Editing a nanobody against a chromo domain-containing protein

The target is a chromo domain-containing protein from Agaricomycetes.

Target sequence: MRPPPDLFNGEEEYKVEVIVGHKTTQGGIRYQIKWKGYSSAENTWEPESALIPNAKEILQQYKKAKKLQ

Starting nanobody, numbered sequentially along the chain: QVQLQESGGGSVQAGGSLKLSCAASGRTFSRLTIGWFRQAPGQDREFVATINARGNTNYADSVKGRFTISRDNAKNTGYLQMNSLKPEDTAVYYCAAVKSFFADSEEDFDYWGQGTQVTVSS

Backbone model:
Amino acid sequence: MRPPPDLFNGEEEYKVEVIVGHKTTQGGIRYQIKWKGYSSAENTWEPESALIPNAKEILQQYKKAKKLQ
Amino acid sequence: QVQLQESGGGSVQAGGSLKLSCAASGRTFSRLTIGWFRQAPGQDREFVATINARGNTNYADSVKGRFTISRDNAKNTGYLQMNSLKPEDTAVYYCAAVKSFFADSEEDFDYWGQGTQVTVSS
């Protein structure tokens, strides 16, 4: 079961500052996230679905810049 | 980079309890999401539970209310407390880890243990 987007939505500690990279995995593309208010040591690799509720514009601009579909 | 070692498996009567442990090597345990998956014979591996680096948990519907995932960052260890066990919980249980807050499927996880057998008899 996938949690609803509200774990990401409205929570200050899960606010995306910038996407710094990506990789392709067996489960799809994963994005390396720099989180607002946290150092780069706290960066994580997140699935696309985690970004759509509250970071969709950042995701779309990153995908456009990297020519991803 | 990260090695995971499960322990605590075994045989138990229906209605009983077991606590699984997942010992991790490495200094970055506190930044990992820990997950438990299980695989019964002839079935696909299925999600059981996760706990991310900030303490948020998720559970498969089939185990909610019976299983509790936890972690002790000082000991680099994750745990799965399994109560009210049923024969359908019989499976090999795998610990998994990844540097992600929102991982919830087996393909999201980078590091895997070798598994521990849990057998629940009626």

Every structure and binding effect described here is a computed prediction, not a measurement.

Q: The first variant combines R54D and Y59F in the binder's CDR2. R54 lies against the target's E13, Y14 and Y38, with a salt bridge to E13 and a hydrogen bond to its backbone, while Y59 has no lasting contact. What does this pair do to binding?

A: It greatly weakens predicted binding, and no reliable bound structure emerges. Placing aspartate beside the target's acidic E13 may turn attraction into repulsion, though Y59F could contribute. Both edits are dropped, and the starting design remains the running best.

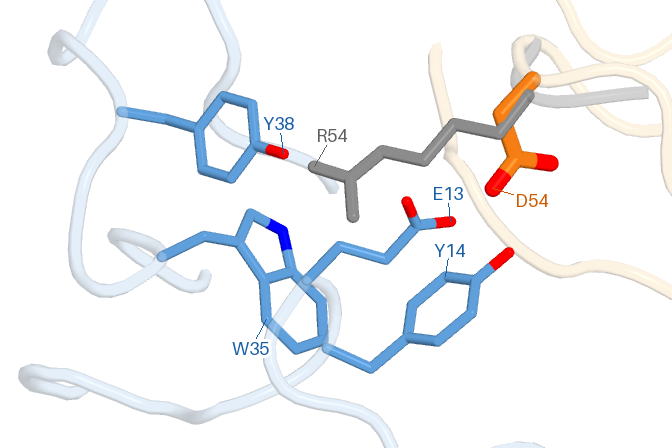
R54D, overlaid on the earlier pose, with the old side chain gray, the new one orange and target residues E13, Y14, W35 and Y38 blue. The close-ups each come from a single predicted structure, whose polar contacts are dashed; only those that persist from model to model count as bonds in the text.

Q: In CDR3, the binder's F102 nestles against target residues F8, Y14, E46 and A50, and its backbone hydrogen-bonds to E46. Is the F102Y variant an improvement over the running best?

A: No, it is predicted to be a large step backward, with no dependable placement on the target. Tyrosine adds only a hydroxyl, so the site may lack room or a bonding partner for that group.

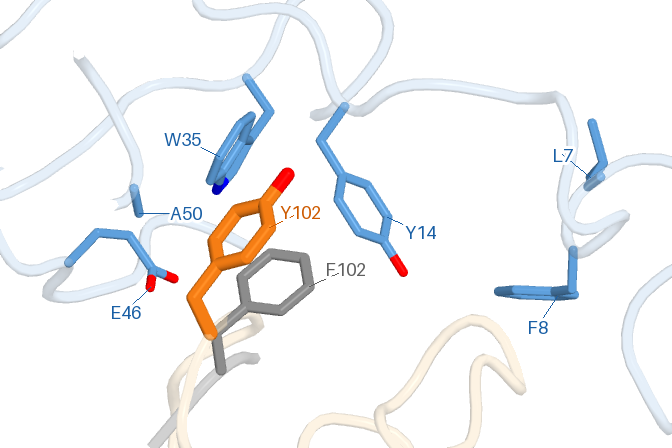
F102Y among target residues L7, F8, Y14, W35, E46 and A50.

Q: The binder's S100 hydrogen-bonds to the target's E46 and to the backbone of its W45. How does the S100E variant bind compared with the running best?

A: It is expected to bind far more weakly, and its position is uncertain. Glutamate probably fits poorly where a small hydroxyl sat, and it brings negative charge toward the target's E46.

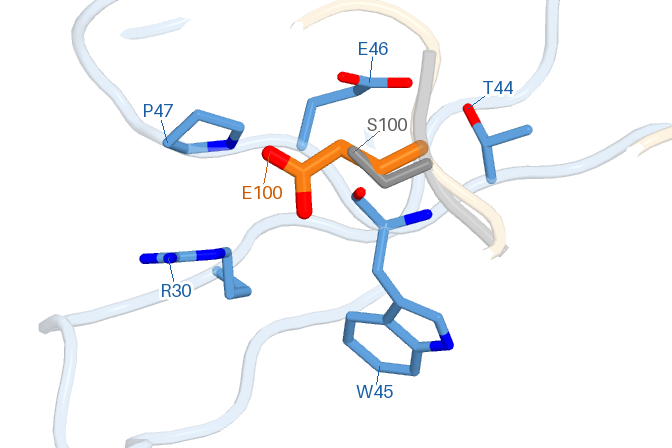
S100E beside target residues R30, T44, W45, E46 and P47.

Q: Next come K99T and F101L in CDR3. K99 touches the target's T44 and hydrogen-bonds to the backbones of A41 and W45. F101 rests on the target's Y14, W35 and T44, its backbone bonding to E46. Does this variant hold on as well as before?

A: No, it is predicted to hold on less well, with no clear bound arrangement. Threonine may lack lysine's reach, and leucine may match the aromatic surface poorly, but their effects cannot be separated.

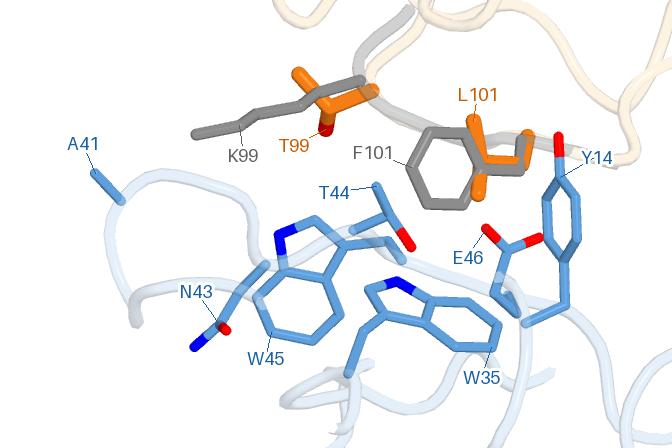
K99T and F101L with target residues including Y14, W35, A41, T44 and W45.

Q: This variant pairs R54P with D108E. The binder's R54 meets target residues E13, Y14 and Y38, while D108 in CDR3 holds the target's R30 through a salt bridge and a backbone hydrogen bond. What do these edits do to binding?

A: They sharply weaken modelled binding and leave the new contacts unresolved. Proline removes arginine's long side chain, and glutamate moves a charge farther from the backbone. Either change might disturb the fit.

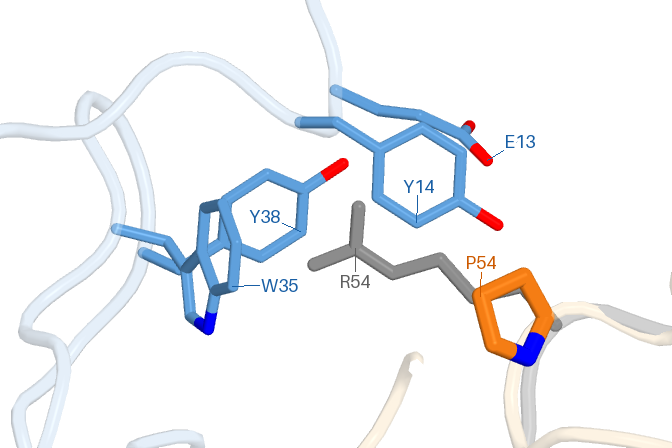
R54P, overlaid on the earlier pose, near target residues E13, Y14, W35 and Y38.

Q: In CDR1, R31 touches the target's A41 and forms a salt bridge with E42. The binder's F102 sits against target residues F8, Y14, E46 and A50. Does R31H together with F102K improve on the running best?

A: No, the prediction is a major setback, without a trustworthy pose. Putting charged lysine into a largely nonpolar site is a plausible cause, although histidine may also give up the salt bridge.

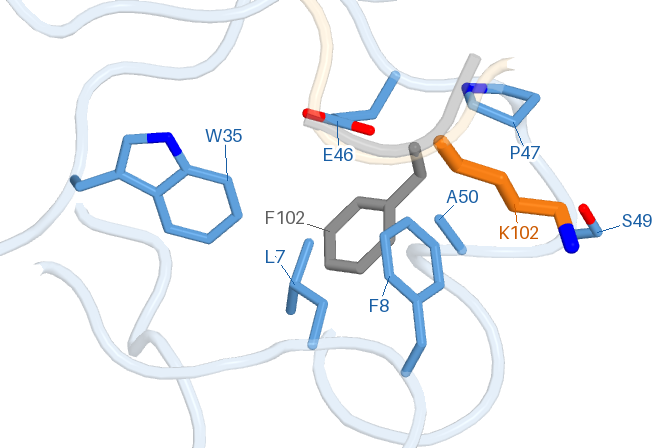
F102K with target residues including L7, F8, W35, E46 and A50.

Q: Now R54P comes alone, replacing the arginine that spans the target's E13, Y14 and Y38. How does this variant compare with the running best?

A: It binds more weakly in the prediction and cannot be placed with confidence. The cost probably reflects lost arginine contacts, a constrained loop, or both. The drop is smaller than when D108E accompanies it, which suggests that D108E carries its own penalty in that pair.

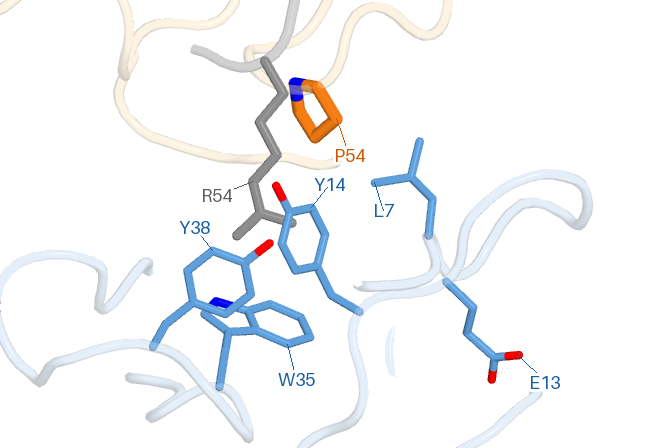
R54P beside target residues L7, E13, Y14, W35 and Y38.

Q: N52 in the binder's CDR2 hydrogen-bonds to the target's Y14. Does the N52S variant keep as good a hold?

A: No, its predicted hold is much poorer, and the bound geometry is unclear. Serine can also form hydrogen bonds, but it may be too short to make this one.

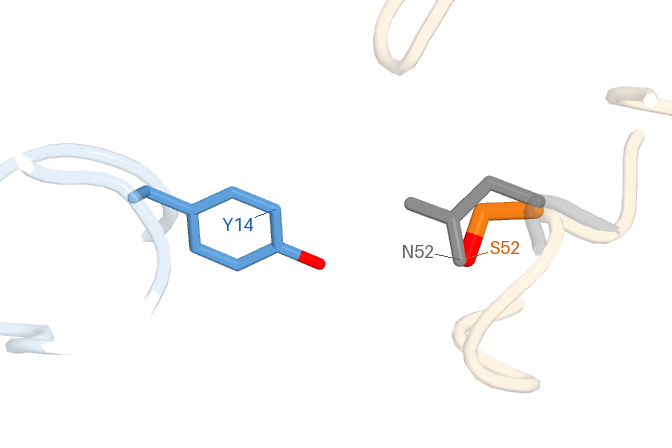
N52S, overlaid on the earlier pose, with the target's Y14.

Q: The side chain of the binder's K99 lies along the target's T44 and hydrogen-bonds to the backbone of A41. What does K99Y do to binding?

A: It weakens predicted binding, with no reliable picture of the new contacts. A slender, flexible lysine can probably reach backbone oxygens that a rigid ring cannot. That reading also fits the earlier variant containing K99T.

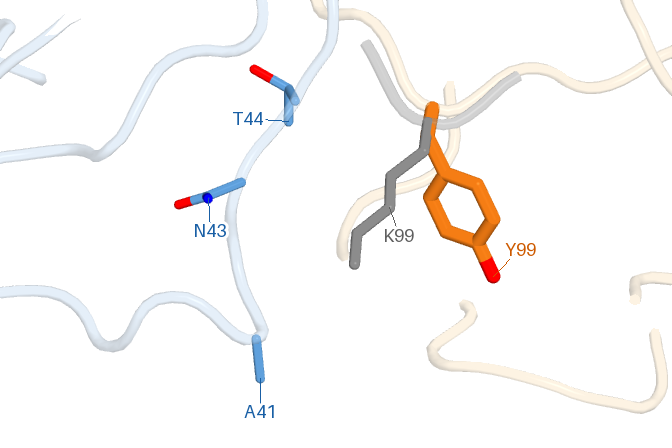
K99Y near target residues A41, N43 and T44.

Q: R54I and N58P both fall in CDR2. R54 contacts the target's E13, Y14 and Y38, whereas N58 has no regular partner on the target. Is this variant an improvement?

A: No, it is computed to be far worse, and its pose is in doubt. Isoleucine cannot reproduce arginine's polar contacts, and proline could distort the backbone even without touching the target. Neither edit can be blamed alone.

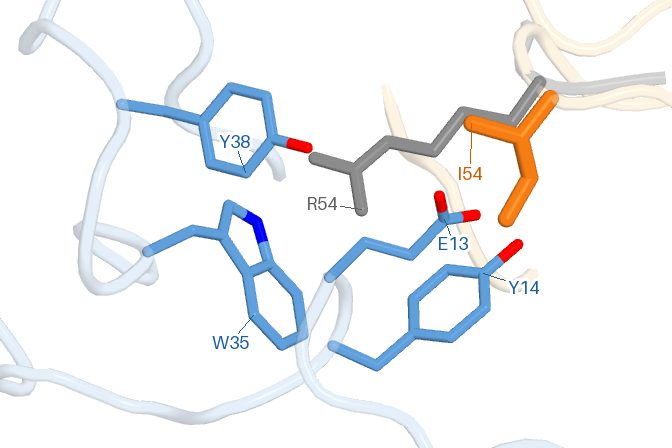
R54I, overlaid on the earlier pose, with target residues E13, Y14, W35 and Y38.

Q: D104 in the binder's CDR3 makes no consistent contact with the target. How does the D104L variant bind compared with the running best?

A: It is predicted to bind more tightly. Leucine finds no lasting contact either, but the pose shifts: the binder's F102 now also presses on the target's W35, and its D110, initially paired with the target's K23, forms a salt bridge with R30. The benefit seems indirect, perhaps through a change in how the loop sits. D104L is carried forward in the new running best.

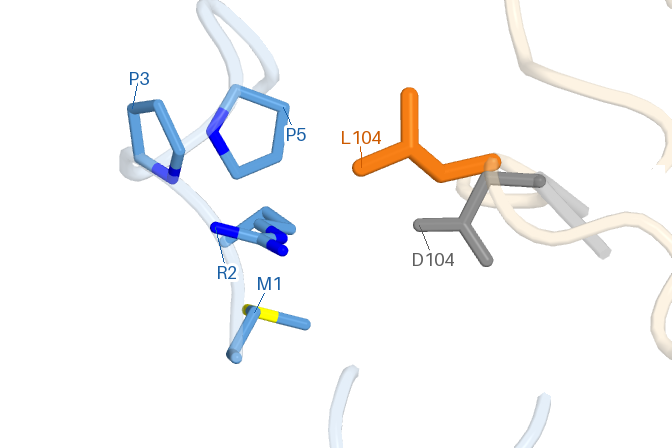
D104L with target residues M1, R2, P3 and P5.

Q: In this running best, the binder's D108 meets the target's R30 only through a backbone hydrogen bond. Does the D108S variant hold on as well as before?

A: No, it is expected to hold on far less well, and no convincing complex emerges. Serine could in principle make the same backbone bond, so the contacts do not explain the loss.

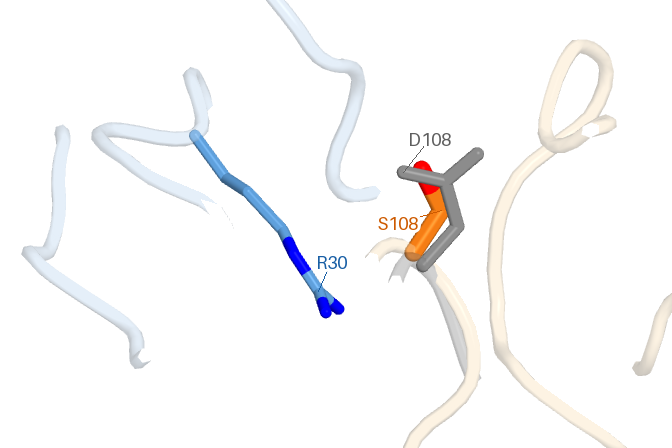
D108S beside the target's R30.

Q: The binder's N56, in CDR2, leans on the target's Y14 and hydrogen-bonds to it, while D110 in CDR3 pairs with the target's R30. What do N56K and D110L together do to binding?

A: They weaken computed binding severely, leaving the placement uncertain. Leucine cannot form the salt bridge, and lysine may not reproduce asparagine's fit against the tyrosine. How the cost divides between them is unknown.

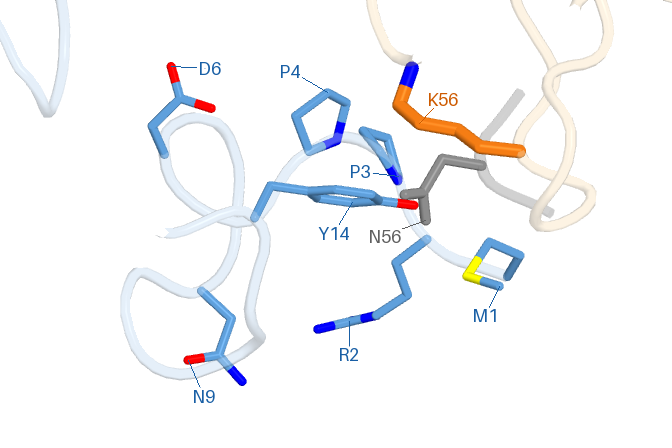
N56K with target residues including P3, P4, D6, N9 and Y14.

Q: The binder's F102 now lies among target residues L7, Y14, W35, E46 and A50, its backbone still bonded to E46. Is F102R an improvement over the running best?

A: No, it is a large predicted step backward, with no well-defined pose. Despite the nearby glutamate, this site appears to prefer a nonpolar ring to a long, charged side chain, in keeping with the variant containing F102K.

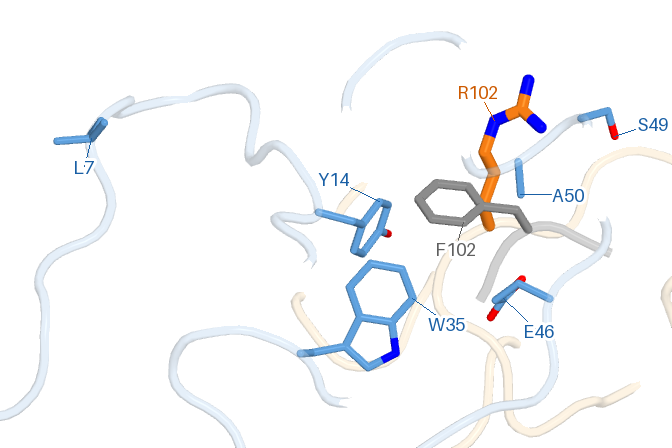
F102R among target residues L7, Y14, W35, E46, S49 and A50.

Q: D108L replaces the binder's aspartate whose backbone bonds to the target's R30. How does this variant compare with the running best?

A: It is predicted to bind about equally well. L108 keeps the backbone bond and adds contact with the target's P47, while the binder's K99 loses a hydrogen bond to the target's N43 backbone. These changes may offset each other. Negative charge seems dispensable here, and leucine's packing may supply something serine cannot. The edit is not kept.

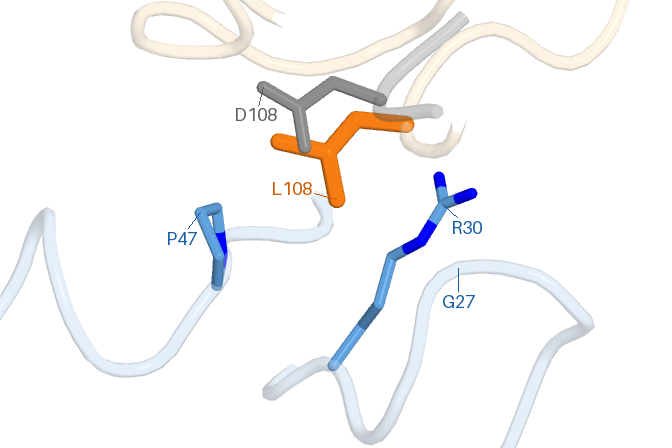
D108L near target residues G27, R30 and P47.

Q: F102V puts valine in place of the ring that touches the target's L7, Y14, W35, E46 and A50. Does this variant keep as good a hold?

A: No, its modelled hold is much weaker, and its contacts cannot be established. Valine is nonpolar but probably too small to fill the site. Taken with the other replacements, this suggests that size and shape matter along with nonpolar character.

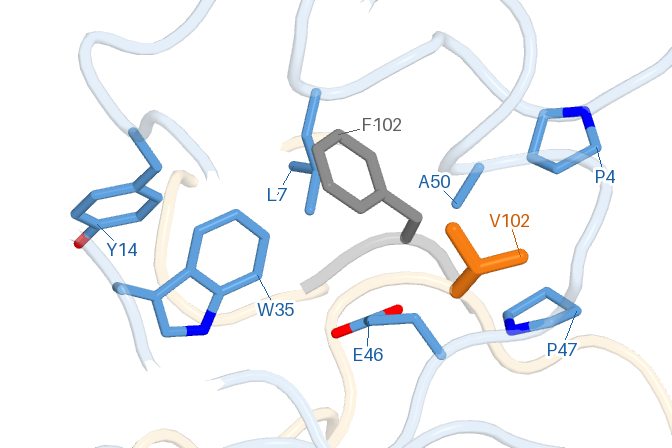
F102V with target residues including L7, Y14, W35, E46 and A50.

Q: The binder's R31 touches the target's A41, hydrogen-bonds to its backbone and forms a salt bridge with E42. E107 in CDR3 rests on the target's G27, its backbone bonding to R30. What do R31L and E107K do to binding?

A: They strengthen predicted binding. L31 only grazes the target's A41 and E42, while K107 keeps both earlier contacts and adds a hydrogen bond to the G27 backbone. Lysine can donate to a backbone oxygen where charged glutamate cannot, which may help, but neither edit is tested alone. Both join D104L in the running best.

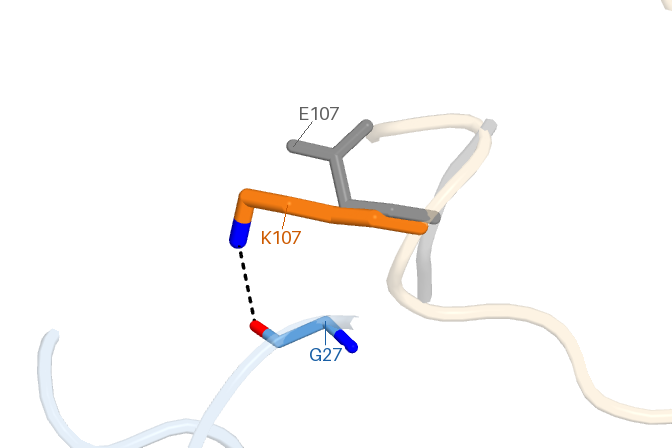
E107K beside the target's G27.

Q: The binder's F101 lies against the target's Y14, W35 and T44, with a backbone hydrogen bond to E46. Is the F101Y variant an improvement over the running best?

A: Yes, it is a predicted improvement, and the edit is kept. Y101 makes the same contacts, so they do not explain the gain. This site apparently accommodates a hydroxyl that the neighbouring position 102 does not.

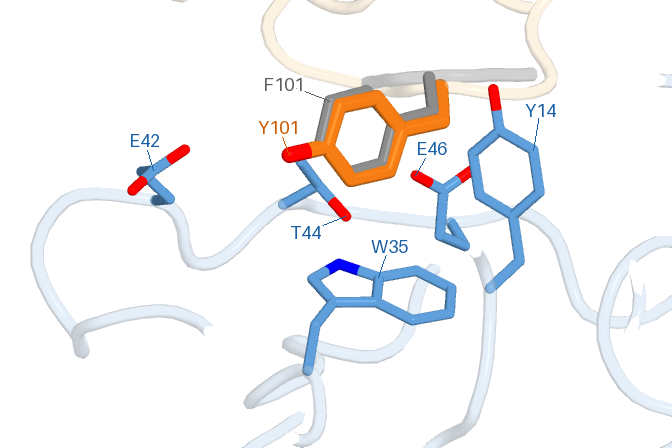
F101Y among target residues Y14, W35, E42, T44 and E46.

The best design overall carries R31L, F101Y, D104L and E107K. It is predicted to bind far better than the starting design, and its interface is modelled with confidence.

Final sequence: QVQLQESGGGSVQAGGSLKLSCAASGRTFSLLTIGWFRQAPGQDREFVATINARGNTNYADSVKGRFTISRDNAKNTGYLQMNSLKPEDTAVYYCAAVKSYFALSEKDFDYWGQGTQVTVSS

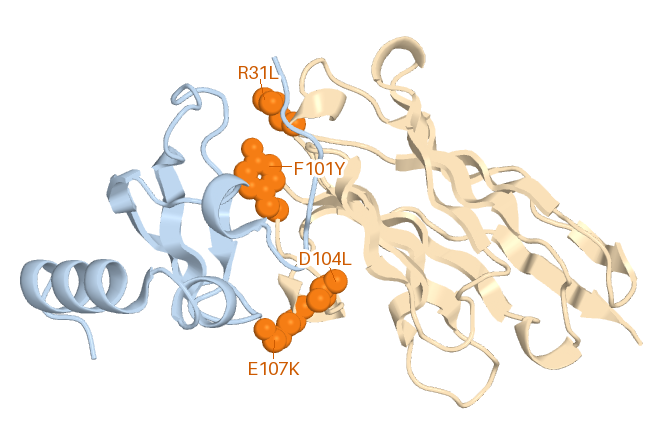
The final complex, with the target pale blue, the binder pale orange and the side chains that differ from the start as orange spheres.

The predictions favor a binder whose CDR3 residues 99 to 102 lie along the target's strand at T44, W45 and E46. They favor lysine at 99 to reach the target's A41 and N43 backbone, a small serine at 100, and two rings against the target's Y14 and W35: tyrosine at 101 and phenylalanine at 102. In CDR2, N52 and N56 hydrogen-bond to the target's Y14, and the long R54 spans its E13, Y14 and Y38. The target's R30 is held by the binder's D110 and by the backbone at 107 and 108, with aspartate or leucine acceptable at 108. Leucine at 104 is also favored, as is the pairing of L31 with K107.

The predictions argue against making binder position 102 smaller, charged or more polar, placing glutamate at 100, shortening 52 or 108 to serine, and replacing K99 or R54. The favored changes largely preserve those central contacts while adjusting the residues around them.